# Substitutions in a nanobody against a KH-domain protein

The target is a putative RNA-binding protein from Pseudomonadota, annotated as containing a KH domain and as possibly ribosomal. The sequence shown may be one domain of it. The nanobody's site spans a glycine-rich loop and neighboring helices bearing both hydrophobic and acidic side chains.

Target sequence: MSDRIPLGTSDFSFHESFTLDNRLLKQYRAIAHKLNPIVTVGGQGLTEGIQSELERALNDHELVKIKVNVGDREARDQVIEALIEGCGAELVQKIGHTATLLRHAPNADPRKSNLQRPL

Starting nanobody: QVQLVETGGGLVQPGGSLRLSCTASGFKFRIYVMNWVRQAPGKGLEWLSGIESIFNKIYYADSVKGRFTISRDNAKNTLYLQMNSLQPDDTAVYFCARSVFPSPDGNFDYWGQGTQVTVSS

Structure prediction before any mutation:
Amino acid sequence: MSDRIPLGTSDFSFHESFTLDNRLLKQYRAIAHKLNPIVTVGGQGLTEGIQSELERALNDHELVKIKVNVGDREARDQVIEALIEGCGAELVQKIGHTATLLRHAPNADPRKSNLQRPL
Amino acid sequence: QVQLVETGGGLVQPGGSLRLSCTASGFKFRIYVMNWVRQAPGKGLEWLSGIESIFNKIYYADSVKGRFTISRDNAKNTLYLQMNSLQPDDTAVYFCARSVFPSPDGNFDYWGQGTQVTVSS
């Protein structure tokens, strides 16, 4: 029976696995620096075509840079927030008109995944 | 908690008009596409209209174009449907539904309870 006082258990690992680790985030951002945008959201906005392109890109590459060429900064931020919600992705980095999104795909081909392939 | 509550349904004579409202709570209303969908007695779901506010785009099914007008007030978290020239074929339960992308055959993740519209002499 476990005692009511936990001993020797630092949950730093558990705590860090629940929130995005700064070390992993730095690694993802270094990878993102090497990526070119492969999906562009333009004046037509959030279309079914953009949804299909982004879903395929996230499934194939897991870490994906996109370009958001829309209105002002508020519109760009809203588009990025909507994409994160719509695709179940995480935001790794937002610089200017680009955003890098992350969604792990357990069955991703190692030759296509930007987390696994040499860049 | 996401909630969508439709109001404004009722009985109306053919040729009449009715305005539906849908009050939203529990989510960031502005970034979602808001949709109207109906279900006539004994029939499947029919998407009618959608509106997104990031680019201010509005979409209509051909069956209601010209007669129905969708609008939203993001400050009040409220979606509207103005229905004109109503006919008996418009009799249905009308639902408010949420999506991220404009997709007339896409899955909507949250729905209201619906409001009955009956067009009858």
């Amino acid at each position: 029976m476990s005692d009511r006082i936990p001993l020797g258990t630092s949950d730093f690992s558990f705590h860090e696995s629940f929130t995005l680790d700064n070390r992993l985030l730095k690694q993802y951002r270094a990878i993102a620096h090497k990526l070119n945008p492969i999906v562009t959201v333009g004046g037509q906005g959030l279309t079914e075509g953009i949804q299909s392109e982004l879903e395929r890109a996230l499934n194939d590459h897991e870490l994906v840079k996109i370009k958001v060429n829309v209105g002002d900064r508020e519109a760009r931020d809203q588009v990025i927030e909507a994409l994160i919600e719509g695709c179940g992705a995480e935001l790794v980095q937002k610089i200017g008109h680009t955003a890098t999104l992350l969604r792990h795909a357990p069955n991703a081909d190692p030759r296509k995944s930007n987390l696994q392939r040499p860049l | 908690q996401v909630q969508l509550v439709e109001t404004g349904g009722g009985l109306v004579q053919p040729g009449g008009s009715l305005r539906l409202s849908c009050t939203a709570s529990g989510f960031k209303f502005r970034i979602y596409v808001m949709n109207w969908v109906r279900q006539a007695p004994g029939k499947g779901l029919e998407w009618l209209s959608g509106i997104e506010s990031i680019f201010n785009k509005i979409y209509y099914a051909d069956s209601v174009k010209g007669r129905f007008t969708i609008s939203r007030d993001n400050a009040k978290n409220t979606l509207y449907l103005q229905m004109n020239s109503l006919q008996p074929d418009d009799t249905a339960v009308y639902f408010c539904a949420r999506s991220v992308f404009p997709s007339p055959d896409g899955n909507f993740d949250y729905w209201g309870q619906g409001t009955q519209v009956t067009v009858s002499s």

Numbering runs sequentially along each chain, without an antibody scheme. However plausible they seem, all structures and binding effects here are computed, not measured. Each step modifies the current lead, the best design up to that point.

## Step 1: F101->V

Nanobody F101, in CDR3, rests against target L46, Q51 and L83. With valine here, the design ranks far lower. The model finds no reliable placement for the nanobody, suggesting that a short, branched side chain cannot fill the ring's space.

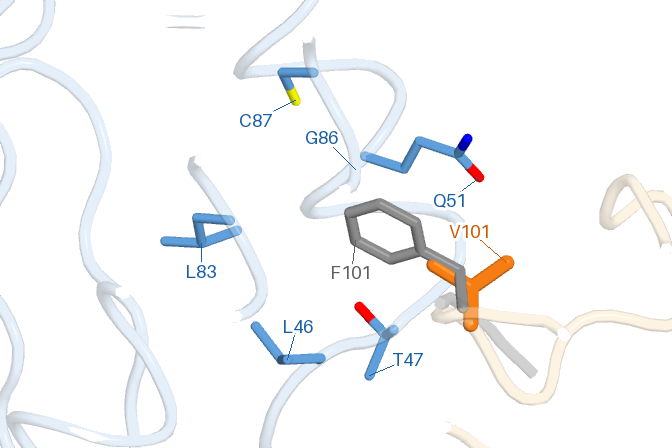
F101->V overlaid on the earlier pose near target L46, Q51 and L83, with the old side chain gray, the new one orange and target residues blue. These views use one predicted model apiece and draw its polar contacts as dashes; the text counts only contacts that most of the models share.

## Step 2: K57->N

In CDR2, K57 lies against target Q44 and hydrogen-bonds to its backbone. Predicted binding is weaker with asparagine. N57 makes no lasting contact, probably because it lacks lysine's reach.

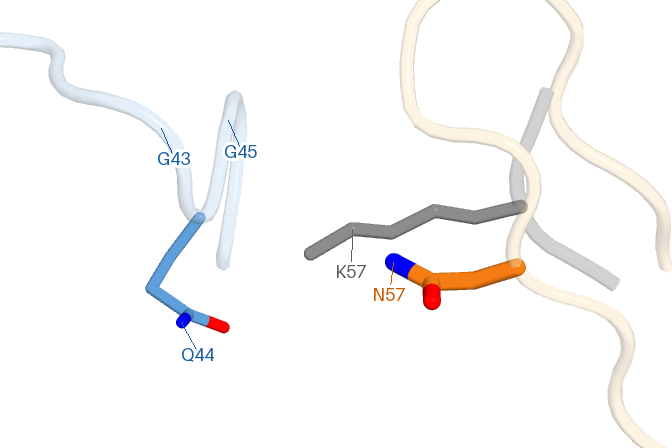
K57->N beside target G43, Q44 and G45.

## Step 3: I54->M and F101->Y

CDR2 residue I54 touches target Q78 and V79, while nanobody F101 meets target L46, Q51 and L83. The calculation strongly disfavors this pair, and no credible complex emerges. Tyrosine's hydroxyl may be hard to bury, but the methionine could also be responsible.

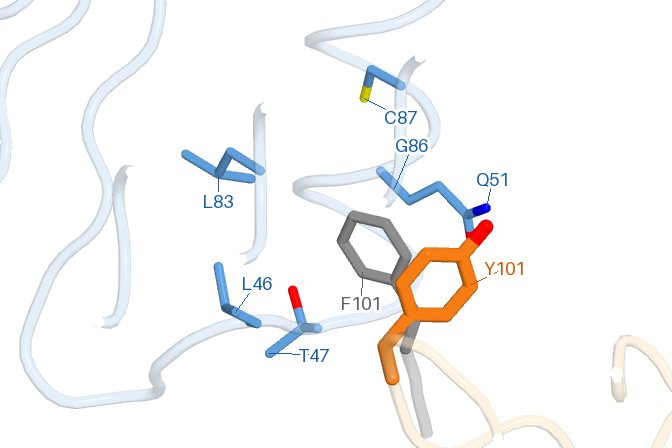
F101->Y overlaid on the earlier pose near target L46, Q51 and L83.

## Step 4: R30->Y and F101->S

R30, in CDR1, only grazes target Q78, whereas nanobody F101 sits against target L46, Q51 and L83. Replacing both is predicted to be very damaging, and the nanobody's placement becomes uncertain. Losing the ring could suffice, given step 1, although the effects are not separated.

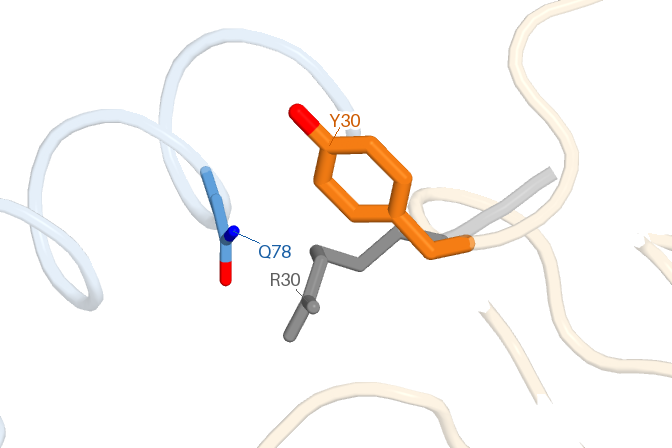
R30->Y overlaid on the earlier pose near target Q78.

## Step 5: R30->E, I31->P and F101->G

Nanobody R30 and F101 change again, now with I31, which contacts target Q78 and E81. By the model, this variant is far less likely to bind, and it has no dependable pose. Glycine removes the ring, proline restricts the backbone and glutamate adds negative charge near an acidic helix, so each could contribute.

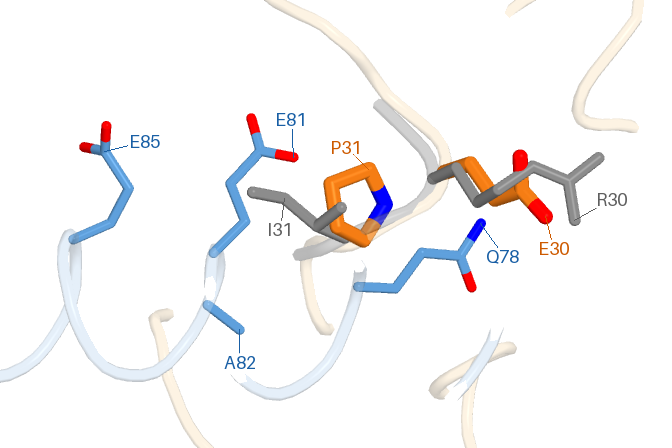
I31->P and R30->E overlaid on the earlier pose near target Q78, E81, A82 and E85.

## Step 6: D105->S and Y110->F

Neither D105 nor Y110, both in CDR3, touches the target consistently. The variant ranks higher and becomes the current lead. The new residues also lack stable contacts, leaving the gain unexplained. One possibility is that removing a negative charge eases repulsion from target E48.

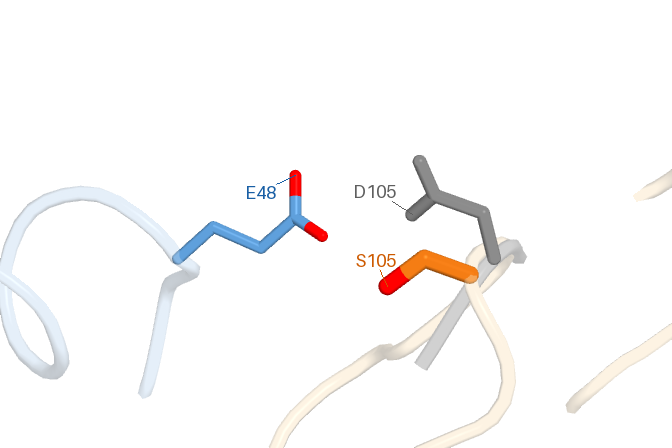
D105->S near target E48.

## Step 7: I54->F

Nanobody I54 leans on target Q78 and V79. Phenylalanine here is predicted to be damaging. F54 finds no steady partner and the nanobody shifts, its F55 leaving target V79 and gaining target G43 and Q44. The ring may be too bulky for isoleucine's place on the helix.

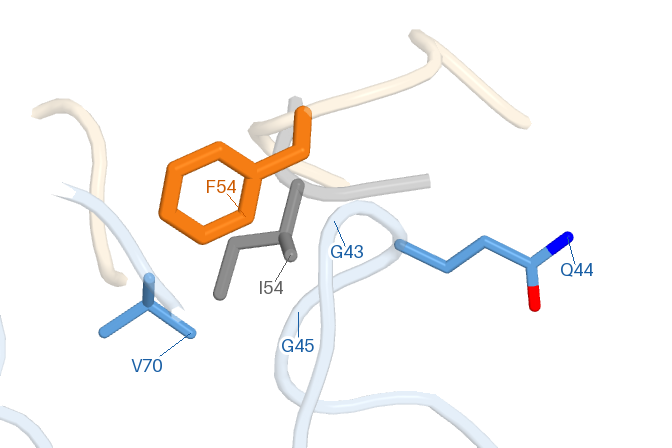
I54->F near target G43, Q44, G45 and V70, with the old nanobody overlaid on the new pose.

## Step 8: K28->G and I54->V

CDR1 residue K28 forms a salt bridge with target E81, and nanobody I54 contacts target Q78 and V79. Predicted binding is much weaker when both are shortened. In a shifted pose, G28 merely brushes target Q78 and V54 has no regular contact. Both losses plausibly loosen the hold on this helix.

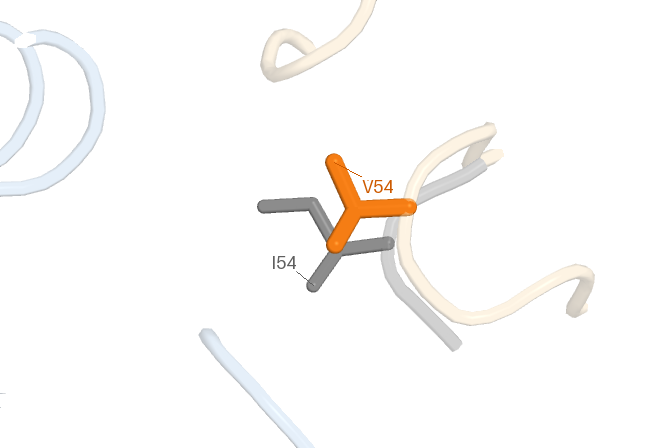
I54->V, with the old nanobody overlaid on the new pose and no target residue close enough to draw.

## Step 9: Y32->W, F101->L and P102->D

Y32, in CDR1, hydrogen-bonds to target E85. In the current lead, F101 nestles among target L46, I50, Q51, L83 and C87, while its neighbor P102 skims target L46, T47 and E48. The combination ranks far lower and yields no convincing complex. Another replacement of F101 is a likely contributor.

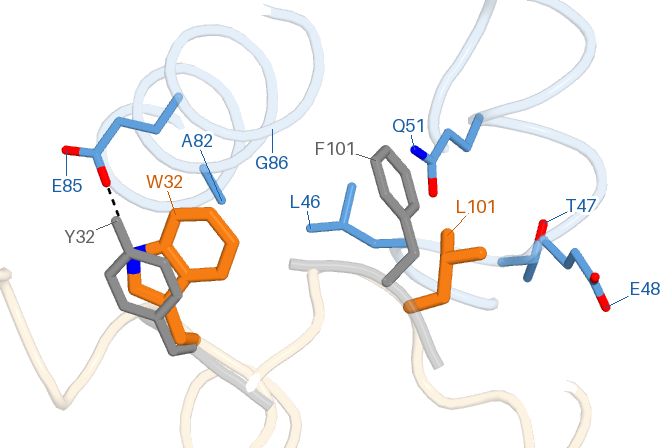
F101->L and Y32->W near target L46, Q51, A82 and E85.

## Step 10: F101->Q and P102->K

Nanobody F101 occupies its largely hydrophobic pocket, with P102 lightly touching the adjacent target loop. These polar replacements are heavily disfavored by the calculation, which cannot place the nanobody with confidence. Burying glutamine's amide may be costly, and the lysine's share is unknown.

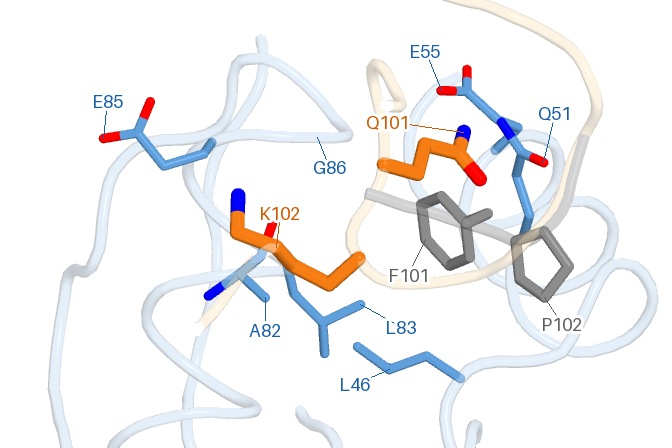
F101->Q and P102->K overlaid on the earlier pose near target L46, Q51 and L83.

## Step 11: Y32->V, F55->L and F101->L

CDR2 residue F55 covers target G45, V70 and V79. It changes along with nanobody Y32, the partner of target E85, and the pocket-filling F101. Predicted binding is far weaker, with no trustworthy pose. All the replacements are hydrophobic, so hydrophobicity alone appears insufficient.

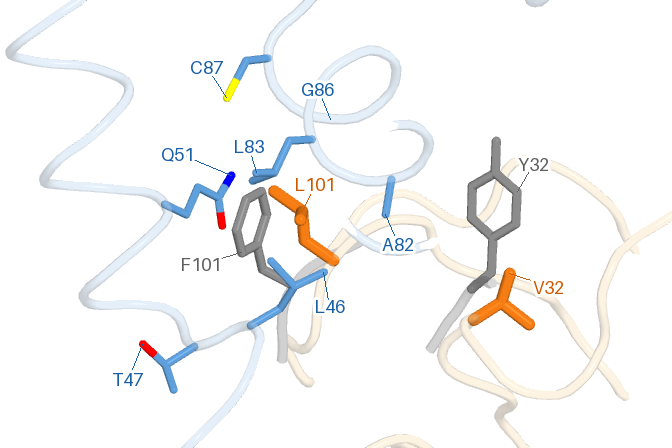
F101->L and Y32->V near target L46, Q51, A82 and L83.

## Step 12: R30->K

Nanobody R30 has only a glancing contact with target Q78. Lysine is predicted to be tolerated, ranking about the same, and the current lead stays unchanged. K30 forms a salt bridge with target E74, and nanobody Y32 settles against target E85. The bridge may only repay the cost of drawing its charges away from water.

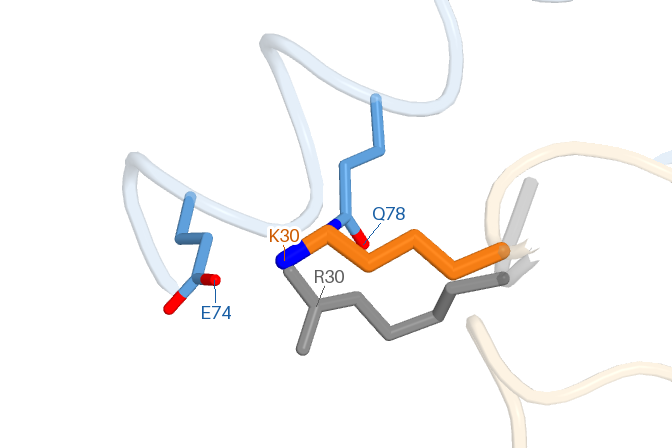
R30->K near target E74 and Q78.

## Step 13: F55->Y

The nanobody's F55 ring spans target G45, V70 and V79. With a hydroxyl added, the design ranks lower. Y55 contacts target G43, Q44, G45 and V70 but not V79, and nanobody K28 loses its packing against target E81. New hydrogen bonds elsewhere, to target Q44 and Q78, apparently fail to compensate.

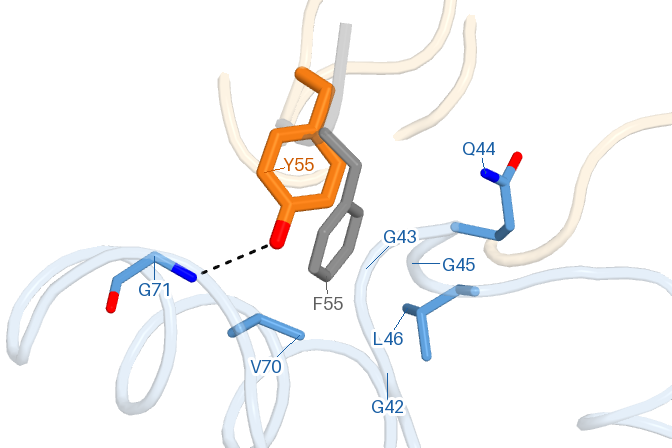
F55->Y near target G43, Q44, G45 and V70.

## Step 14: S53->E

S53, in CDR2, has no persistent target contact. Glutamate makes the nanobody less likely to bind, by the model. E53 also lacks a partner, and nanobody R98 even gains a salt bridge with target E85, so the contacts do not explain the decline. Added negative charge may suit this acidic site poorly.

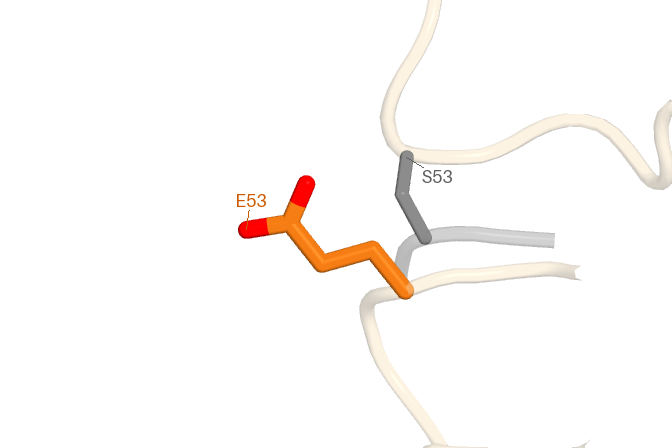
S53->E, with no target residue close enough to draw.

## Step 15: R30->K, P102->F and F110->Y

Nanobody R30 brushes target Q78, and nanobody P102 skims target L46, T47 and E48. F110, which reverts to tyrosine, has no steady contact. The combination is predicted to be advantageous and becomes the current lead.

K30 again pairs with target E74, while F102 forms backbone-to-backbone hydrogen bonds with target L46 and E48. Nanobody I54 and F101 gain target A75 and G86, respectively, although nanobody K57 loses its bond to the target Q44 backbone. Proline lacks an amide hydrogen, so replacing it may permit the backbone pairing. That R30->K was neutral alone supports this reading without isolating P102->F.

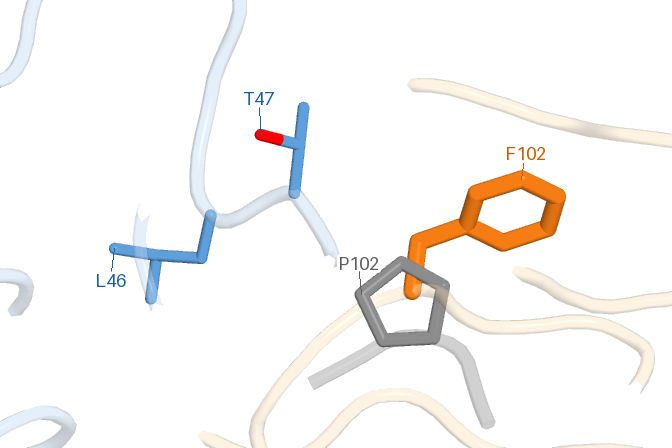
P102->F beside target L46 and T47.

## Step 16: V33->F

V33, in CDR1, does not engage the target steadily. Phenylalanine is favored by the calculation and joins the current lead. F33 just reaches target L46, while target E48 loses its backbone bond with nanobody F102 and its packing with nanobody S103. These contacts hardly explain the gain, though the ring might support the neighboring nanobody loops.

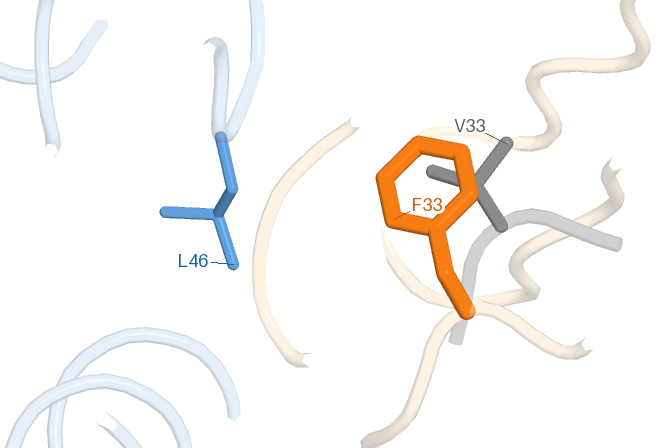
V33->F near target L46.

## Step 17: Y32->H, F55->T and V100->D

Nanobody Y32 bonds to target E85, and nanobody F55 now covers target G43, G45, V70 and V79. V100, in CDR3, rests on target A82 and G86. The variant ranks far lower and cannot be placed reliably. Losing the F55 ring and pressing a charge against a nonpolar patch are both plausible causes.

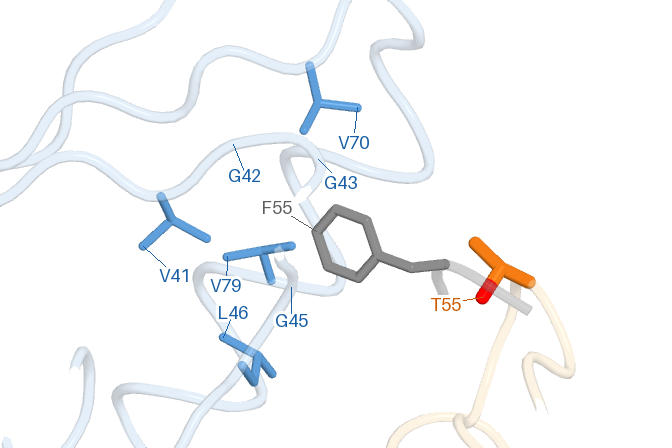
F55->T overlaid on the earlier pose near target G43, G45, V70 and V79.

## Step 18: F101->M

Nanobody F101 now contacts target L46, T47, I50, Q51, L83 and C87. Methionine is predicted to be severely damaging. It keeps target L46, T47 and Q51 but misses I50, L83 and C87. A slender, flexible chain seems unable to fill the pocket as a broad ring does.

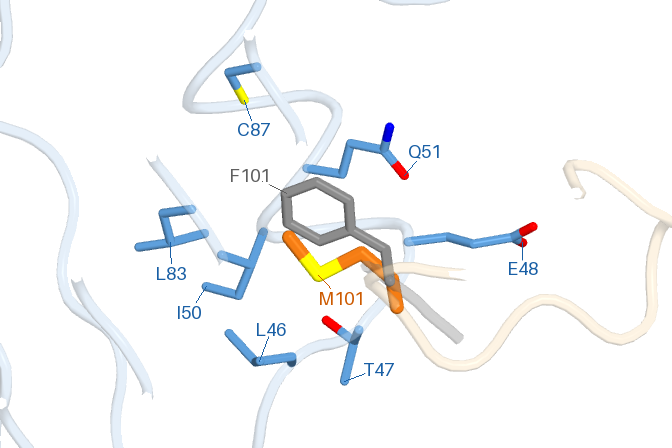
F101->M among target L46, I50, Q51, L83 and C87.

## Step 19: Y32->F, F55->R and F102->I

Nanobody Y32 and F102 hydrogen-bond to target E85 and the L46 backbone, respectively, while nanobody F55 covers the target's glycine and valine patch. Predicted binding is much weaker after these substitutions. In a different pose, F32 contacts target L46, Q78 and A82, R55 grazes target Q44 and T47, and I102 makes a backbone hydrogen bond to target Q51. Arginine probably suits the nonpolar patch poorly, but no single cause is isolated.

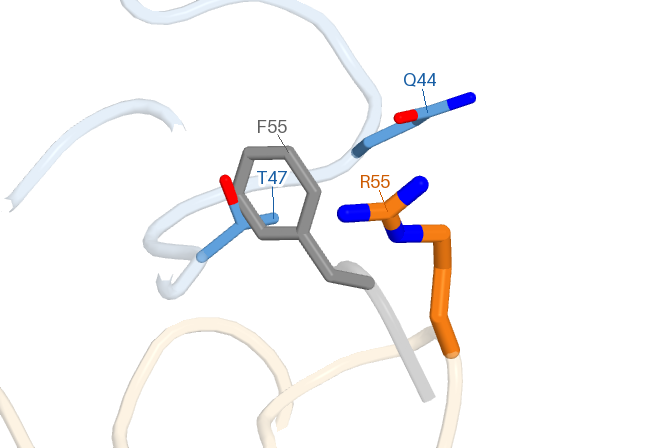
F55->R near target Q44 and T47, with the old nanobody overlaid on the new pose.

## The resulting design: R30->K, V33->F, P102->F and D105->S

The best design is that of step 16, which ranks far higher than the start and has a confidently predicted interface.

Final nanobody: QVQLVETGGGLVQPGGSLRLSCTASGFKFKIYFMNWVRQAPGKGLEWLSGIESIFNKIYYADSVKGRFTISRDNAKNTLYLQMNSLQPDDTAVYFCARSVFFSPSGNFDYWGQGTQVTVSS

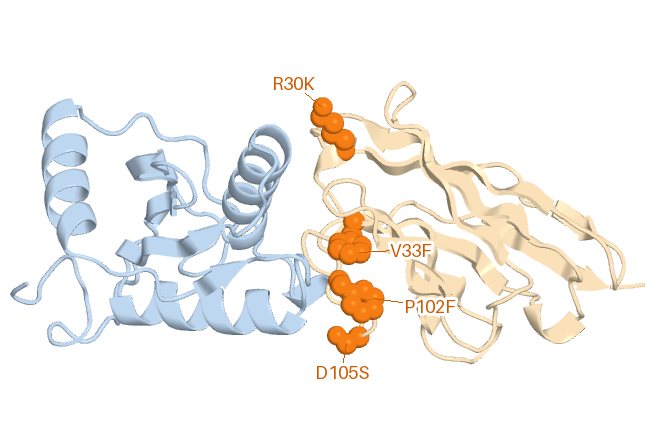
The final complex, with the target pale blue, the nanobody pale orange and side chains that differ from the start as orange spheres.

## What the target wants from a binder

Above all, the predictions favor phenylalanine at nanobody position 101, in the pocket around target L46, I50, L83 and C87. Valine and methionine each rank far lower alone, as does every combination replacing it. In CDR2, they favor isoleucine at 54 against the target helix, a nonpolar ring at 55 over the glycine-rich loop and nearby valines, and a long lysine at 57 reaching that loop's backbone.

In the final model, nanobody I31 and V100 add compact hydrophobic contacts. Acidic target residues meet positive or hydrogen-bonding partners: nanobody K28 pairs with target E81, nanobody Y32 with target E85, and nanobody S103 and S105 with target E48. None of these roles is tested singly. The calculation also favors phenylalanine at nanobody position 33 and, as part of a combination, a residue at 102 whose backbone pairs with target L46.

The predictions argue against reshaping nanobody I54, F55 or F101, shortening K57 and, more tentatively, adding negative charge near this site. An extra salt bridge or hydrogen bond does not by itself ensure stronger predicted binding.